Scientist: How does the starting nanobody sit on its target, an Lrp family DNA-binding transcriptional regulator from Phyllobacterium?

Target: MKPVFLQLQCAPGKTYEVAKTLFEREIVSELYSTSGEFDLLAKIYIPEDQDIGKFININVLDIAGIARSLTTLTFTAF

Starting nanobody: QVQLVESGGGSVQAGGSLRLSCAASGSISSDSYMGWYRQAPGKQRELVAAITGNGYAFYADFVKGRFTISRDNAKNTVYLQMNSLKPEDTAVYYCKARDFEGSESFGKGSYWGQGTQVTVSS

Predicted starting complex, target first:
Amino acid sequence: MKPVFLQLQCAPGKTYEVAKTLFEREIVSELYSTSGEFDLLAKIYIPEDQDIGKFININVLDIAGIARSLTTLTFTAF
Amino acid sequence: QVQLVESGGGSVQAGGSLRLSCAASGSISSDSYMGWYRQAPGKQRELVAAITGNGYAFYADFVKGRFTISRDNAKNTVYLQMNSLKPEDTAVYYCKARDFEGSESFGKGSYWGQGTQVTVSS
């Protein structure tokens, strides 16, 4: 599996329900509550045989309560 | 290969407390999900609490602040402190771990413990 970082902006009062759904999908290895424009920062693992954009659309962005998302891809560390 | 061993179950009167432990034998990364599920007779297994590698904890609604999950990554162990126990908490409690590193497919790298019985009498 390969890791990506996902910042989520949630509808008012929906952050907990979004986090709950992410946990239930068992795709999150790290989760942070954040300040600023976004409410959550998640480290999401994606199967290596899957398209990243498609995986996120199907497994994350269908969750009720997400207003915006920003995906940050990672590469091999130096 | 990872094996999960639960302990700390037993019988207790309503209002009492138990602390469950789940130790992983073998290598499990800090980039792992660990959690507790329970199954009462005739019911489906349900999530009780879960914790990420960075210590973010989630609880099912029925917990209502009575349980606390914690994790010691140095010992590869997850704990469930159960307070104010009720007869409806009677179930077999299972530990689950999902190790994301080294897995190529969603669902692989998942491990279940054998379960520990918790019985709460009125």

Colleague: The structures and changes in binding here are all computed, not measured. Numbering runs sequentially along each chain, without an antibody scheme. The binder's CDR2 covers the target's helical Phe23 and the strand from Ser29 to Tyr32. CDR1 reaches target Lys43 and Tyr45, while CDR3 lies against target Met1 and the loop around Ile27. Binder Asp61 and Lys96 form salt bridges with target Lys20 and Glu26, respectively.

Scientist: What does asparagine 54 to tryptophan, in CDR2, do?

Colleague: It makes a poorer predicted binder than the start. Asn54 rests against target Glu30 and Tyr32 and hydrogen-bonds to the backbone of Leu31. The variant has no reliable placement, perhaps because a bulky indole cannot fit where the small amide does.

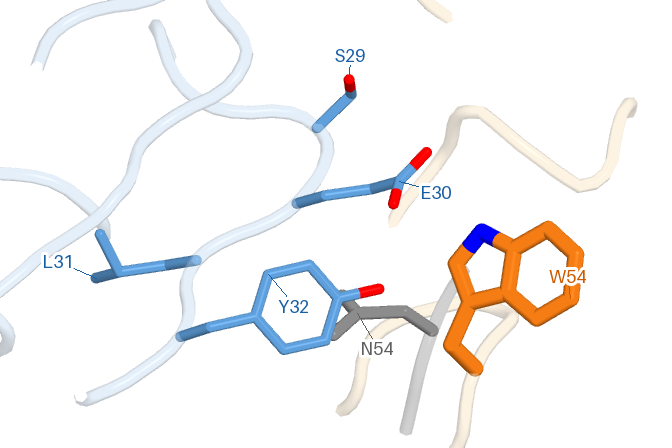
Asparagine 54 to tryptophan near target Glu30, Leu31 and Tyr32, with the old side chain gray, the new one orange and target residues blue. In every panel, a dashed line is a polar contact in that particular model; the text follows the consensus of the predictions, so the two can differ.

Scientist: And tyrosine 33 to arginine in CDR1, with phenylalanine 100 to methionine and glutamate 101 to aspartate in CDR3?

Colleague: That scores below the start. Tyr33 lies on target Phe23 and Glu26, Phe100 contacts Met1, Tyr45 and the stretch from Glu26 to Ser29, and Glu101 only grazes Tyr45. Losing aromatic packing may hurt, but the variant's position is uncertain and no replacement is isolated.

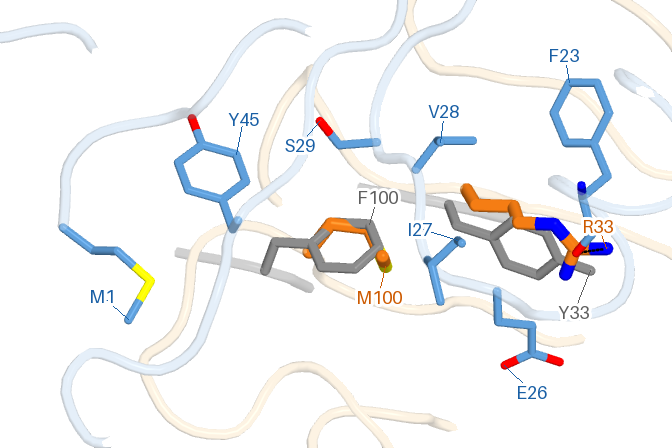
Phenylalanine 100 to methionine and tyrosine 33 to arginine, near target Phe23, Ile27 and Tyr45.

Scientist: What about aspartate 31 to threonine, threonine 52 to glutamine and phenylalanine 106 to tryptophan, one in each CDR?

Colleague: By the model, this is less likely to bind than the start. Asp31 pairs with target Lys43, Thr52 sits against Phe23 and Ser29, and Phe106 covers Met1, Ile27 and Pro47. No dependable complex emerges, so the lost charge and added bulk are both only possible causes.

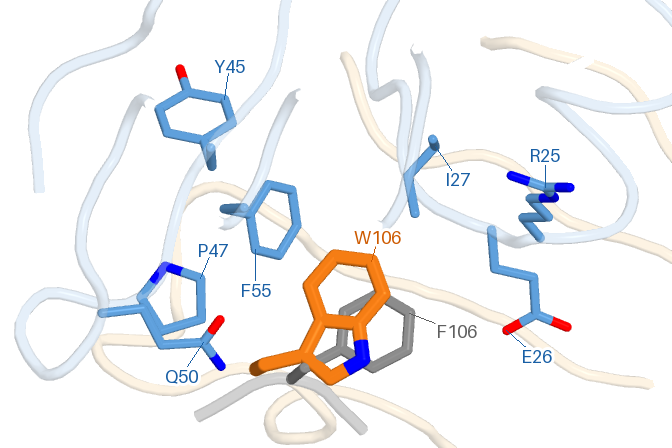
Phenylalanine 106 to tryptophan, near target Ile27, Tyr45, Pro47 and Phe55.

Scientist: Suppose we take tyrosine 33 to phenylalanine, tyrosine 56 to arginine in CDR2, and serine 103 to lysine in CDR3?

Colleague: The variant comes out behind the start in the prediction. Tyr33 loses its hydroxyl, Tyr56 gives up a ring lying on target Phe23 and Leu31, and a long cation replaces Ser103, whose backbone bonds to target Met1. Without a trustworthy pose, the cause stays open.

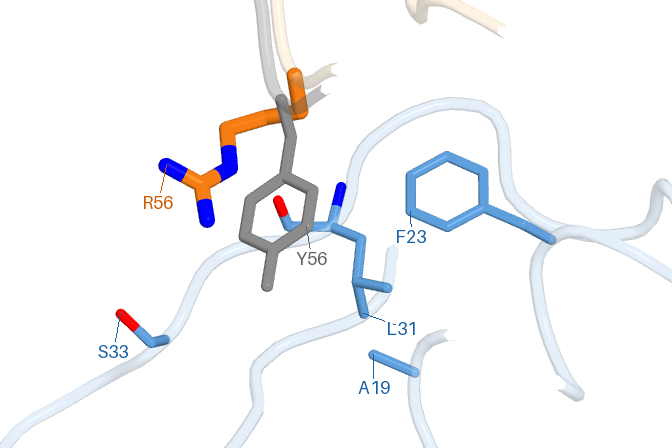
Tyrosine 56 to arginine, near target Phe23, Leu31 and Ser33.

Scientist: How does glycine 53 to serine fare, in CDR2?

Colleague: It is a far better predicted binder and becomes the best design so far. Ser53 keeps glycine's backbone hydrogen bond with target Ser29 and adds a bond to that residue's backbone. Binder Phe58 also gains packing on target Ala19 and Leu31. A small hydroxyl plausibly secures the loop against the strand without crowding it.

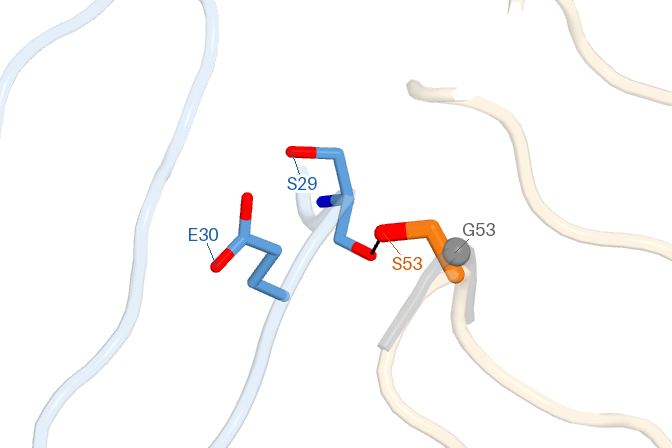
Glycine 53 to serine, beside target Ser29 and Glu30.

Scientist: With Ser53 in place, what of aspartate 31 to glutamine?

Colleague: It scores below the best design so far. Asp31 bridges to target Lys43 and hydrogen-bonds to Ser29 and Tyr45, though it sits near the like-charged Glu30. Gln31 bonds to target Ser29, Glu30 and Lys43 instead. Relieving the repulsion may not repay the lost salt bridge, and binder Phe58 also slips off target Leu31.

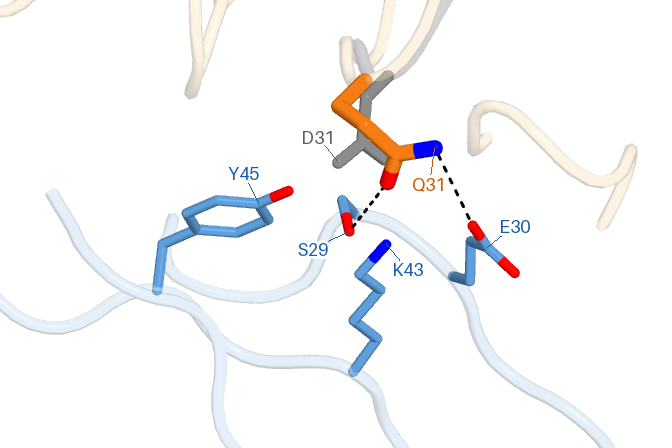
Aspartate 31 to glutamine, among target Ser29, Glu30, Lys43 and Tyr45.

Scientist: And aspartate 31 to threonine, serine 53 to tyrosine and tyrosine 56 to aspartate?

Colleague: That falls far behind the Ser53 design in the prediction. Thr31 lacks the bridge to target Lys43, and Tyr53 makes no lasting contact where serine held target Ser29. Asp56 trades packing on target Leu31 for a hydrogen bond to Tyr32. Any of these losses could contribute.

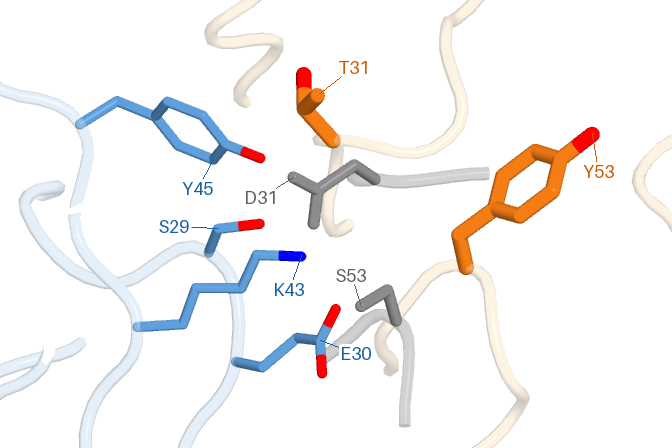
Aspartate 31 to threonine and serine 53 to tyrosine, near target Ser29, Glu30, Lys43 and Tyr45.

Scientist: What happens with serine 103 to alanine alone?

Colleague: It is a much poorer predicted binder than the best design so far. Ala103 still touches target Met1, but the backbone hydrogen bond is gone, and binder Phe58 leaves target Ala19 and Leu31. Alanine has the same backbone groups as serine, so the loop presumably shifts in this setting.

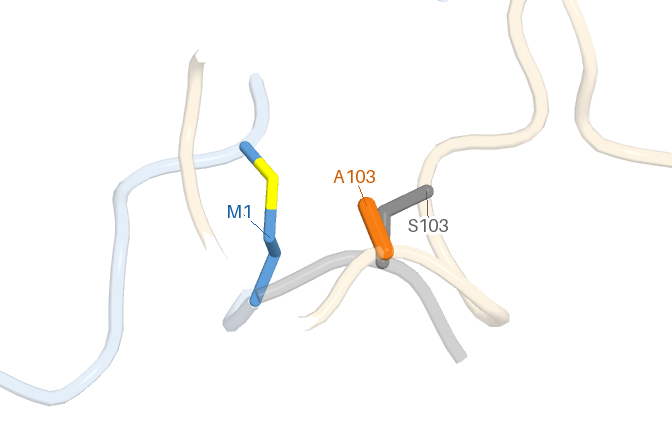
Serine 103 to alanine, beside target Met1.

Scientist: What about aspartate 31 to glutamine, with glutamate 101 to alanine and glycine 107 to glutamate in CDR3?

Colleague: This comes out ahead in the prediction, and all three replacements join Ser53 in the best design so far. Gln31 again bonds to target Ser29, Glu30 and Lys43. Ala101 settles against target Tyr45, where glutamate had no stable contact, and position 107 makes none before or after. Since Gln31 alone scores lower, the CDR3 changes seem to matter, separately or in combination with it.

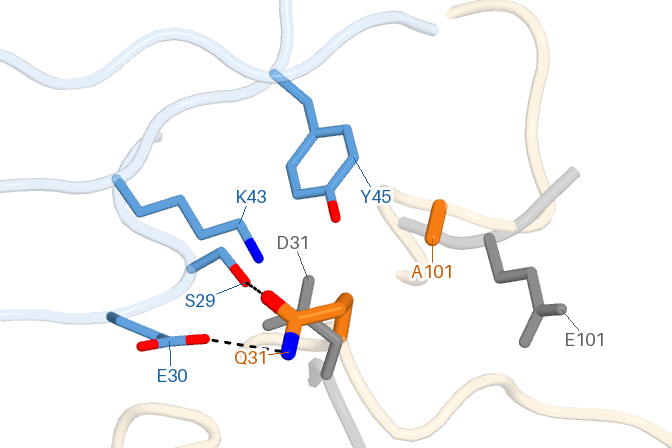
Aspartate 31 to glutamine and glutamate 101 to alanine, near target Ser29, Glu30, Lys43 and Tyr45.

Scientist: From there, how does asparagine 54 to lysine do?

Colleague: The model makes it far less likely to bind, and cannot place it with confidence. Lysine might seem suited to target Glu30, but it removes the amide that bonds to the backbone of target Leu31. As with tryptophan, the inference is that this spot prefers a short polar group.

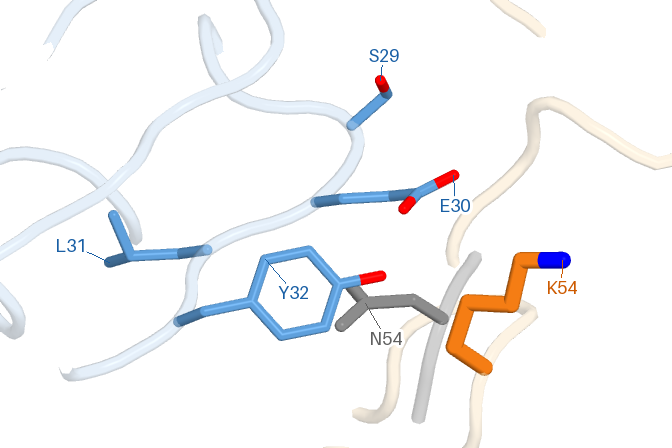
Asparagine 54 to lysine, near target Glu30, Leu31 and Tyr32.

Scientist: And phenylalanine 58 to tyrosine in CDR2, with lysine 96 to tyrosine and phenylalanine 106 to isoleucine in CDR3?

Colleague: Together they score far below the best design so far. Phe58 lies along target Tyr16, Lys20 and Phe23, Lys96 pairs with Glu26, and Phe106 covers a hydrophobic patch including Ile27 and Phe55. The variant's pose is unresolved, though losing a salt bridge and a well-packed ring could both be costly.

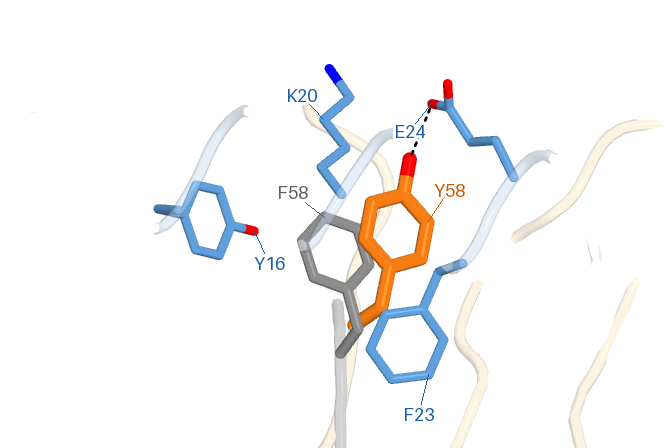
Phenylalanine 58 to tyrosine, near target Tyr16, Lys20, Phe23 and Glu24.

Scientist: Within CDR3, what of serine 103 to alanine, serine 105 to aspartate and phenylalanine 106 to tyrosine?

Colleague: The result is a better predicted binder, and all three carry forward into the best design so far. Tyr106 keeps packing on target Met1, Ile27 and Phe55 and adds a hydrogen bond to the backbone of Tyr45. Ala103 retains the backbone bond to target Met1 this time, and Asp105, like serine, only brushes the target. The tyrosine hydroxyl is an appealing explanation, but this step does not isolate it.

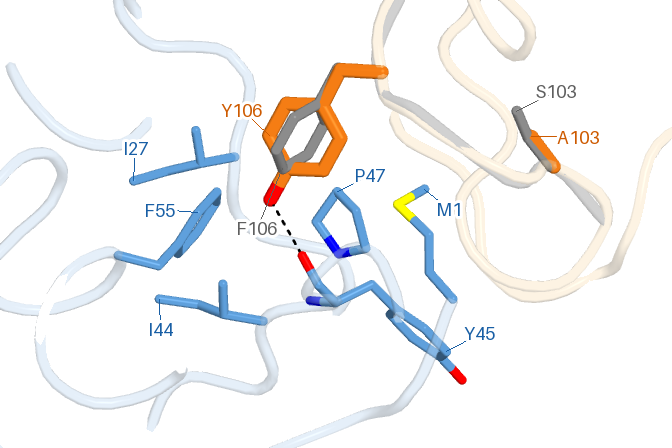
Phenylalanine 106 to tyrosine and serine 103 to alanine, near target Met1, Ile27, Tyr45 and Phe55.

Scientist: What follows from tyrosine 56 to arginine, with glutamate 104 to tyrosine and aspartate 105 to asparagine in CDR3?

Colleague: They put the design well behind the best so far in the prediction. Tyr56 rests on target Phe23, Leu31 and Tyr32 and bonds to Ser33, whereas Arg56 only skims that surface. Tyr104 and Asn105, replacing residues with marginal contacts, pack on target Asp49 and Pro47, which apparently does not compensate.

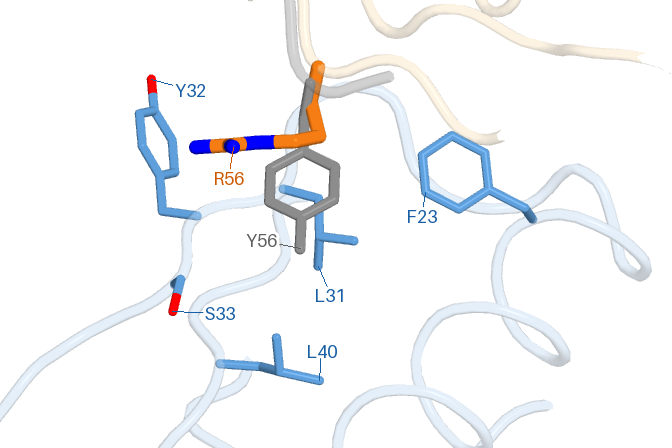
Tyrosine 56 to arginine, near target Phe23, Leu31, Tyr32 and Ser33.

Scientist: How about tyrosine 33 to lysine, asparagine 54 to glutamine and phenylalanine 100 to isoleucine?

Colleague: That is far less likely to bind than the best design so far, by the model. The rings on target Phe23 and Ile27 go, and the amide bonding to the backbone of target Leu31 gets a longer reach. No convincing arrangement appears to tell these effects apart.

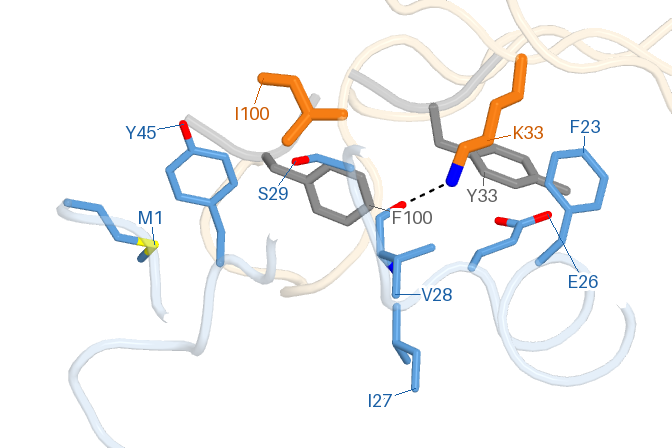
Phenylalanine 100 to isoleucine and tyrosine 33 to lysine, near target Phe23, Ile27 and Tyr45.

Scientist: And tyrosine 33 to arginine, tyrosine 56 to asparagine and tyrosine 106 to tryptophan?

Colleague: This scores far below the best design so far. Each original tyrosine both packs and hydrogen-bonds: Tyr33 to the backbone of target Phe23, Tyr56 to Ser33, and Tyr106 to the backbone of Tyr45. The replacements may be unable to do both, though their placement is too uncertain to tell.

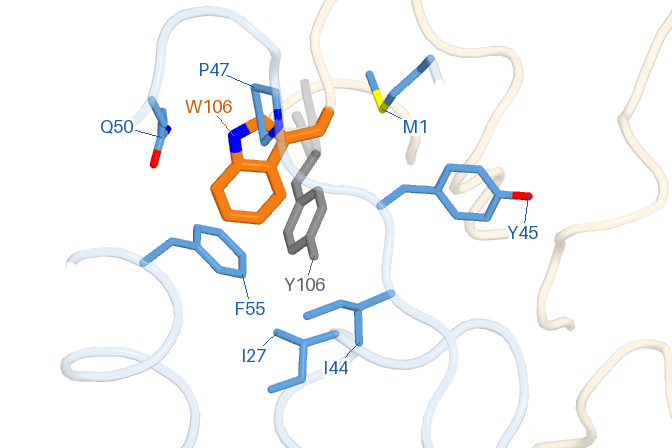
Tyrosine 106 to tryptophan, near target Met1, Ile27, Tyr45 and Phe55.

Scientist: What if we take glutamine 31 to aspartate, tyrosine 33 to valine and threonine 52 to serine?

Colleague: We get a much poorer predicted binder than the best so far. Asp31 regains the bridge to target Lys43, along with the repulsion from Glu30. Val33 loses the bond to the backbone of target Phe23, and Ser52 no longer packs on Ser29 or Glu30. The binder's framework Leu47 also leaves target Phe23 and Glu24, suggesting a looser fit.

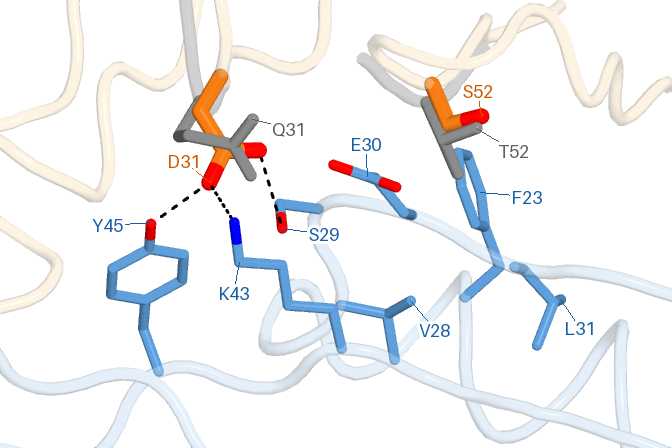
Glutamine 31 to aspartate and threonine 52 to serine, near target Phe23, Ser29, Glu30 and Lys43.

Scientist: How does phenylalanine 58 to isoleucine do alone?

Colleague: It comes out far behind the best design so far in the prediction. Ile58 still touches target Tyr16, Lys20 and Phe23 and adds Ala19, so its own contacts do not explain the drop. However, binder Tyr33 loses its bond to target Phe23 and binder Leu47 leaves the helix. The flat ring may position its neighbors better than a branched chain does.

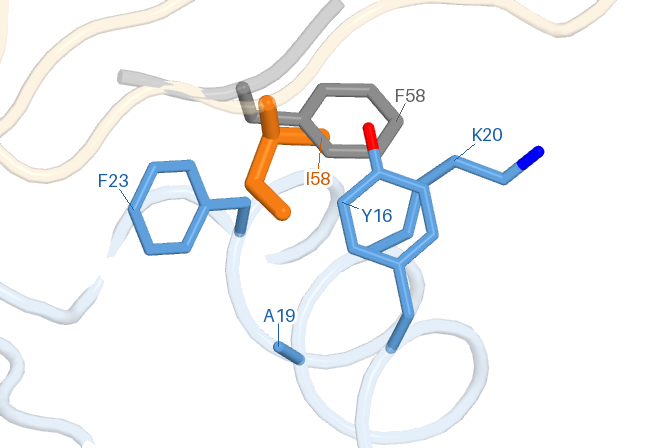
Phenylalanine 58 to isoleucine, against target Tyr16, Ala19, Lys20 and Phe23.

Scientist: And phenylalanine 58 to proline, phenylalanine 100 to serine and tyrosine 106 to arginine?

Colleague: By the model, binding is far less likely than for the best design so far. Aromatic rings vanish from both the target's helix and the patch around its Ile27, and no credible pose remains. Lost hydrophobic packing is a likely cause, although proline could also distort the binder's backbone.

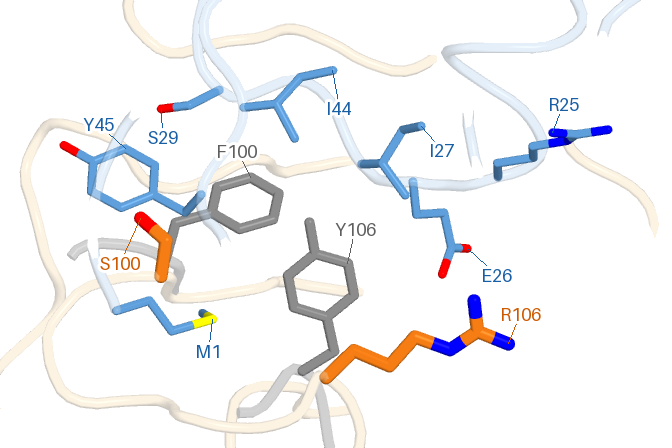
Tyrosine 106 to arginine and phenylalanine 100 to serine, laid onto the earlier design's pose near target Met1, Ile27 and Tyr45.

Scientist: Which design is best overall?

Colleague: The one carrying Gln31, Ser53, Ala101, Ala103, Asp105, Tyr106 and Glu107. It is a far better predicted binder than the start, with a confidently modelled interface.

Final nanobody: QVQLVESGGGSVQAGGSLRLSCAASGSISSQSYMGWYRQAPGKQRELVAAITSNGYAFYADFVKGRFTISRDNAKNTVYLQMNSLKPEDTAVYYCKARDFAGAEDYEKGSYWGQGTQVTVSS

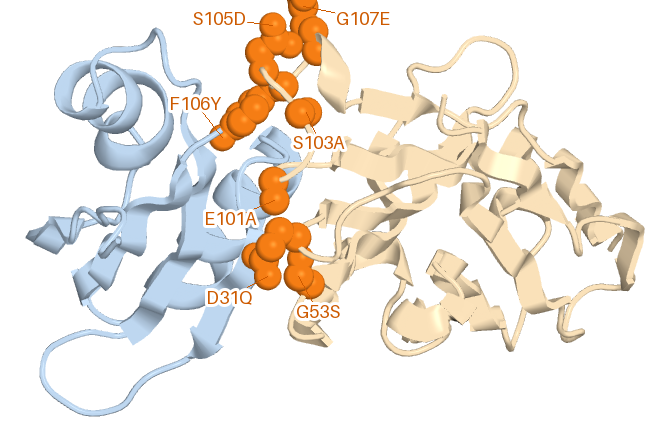
The final complex, with the target pale blue, the binder pale orange and side chains that differ from the start as orange spheres.

Scientist: So what does this target want from a binder?

Colleague: The predictions favor aromatic rings over two surfaces: binder Tyr33, Tyr56 and Phe58 around target Phe23, and binder Phe100 and Tyr106 around target Met1, Ile27 and Tyr45. Between them, they favor small polar side chains, Ser53 and Asn54, bonding to the target's backbone at Ser29 and Leu31. Binder Lys96 and Arg98 supply positive charge for target Glu26, and binder Asp61 pairs with target Lys20.

The predictions disfavor long or bulky residues at binder position 54 and trading the rings for aliphatic or charged groups, although only Phe58 among the rings is tested alone. Gln31 and Ala103 depend on context: each scores lower by itself, yet belongs to a combination that comes out ahead.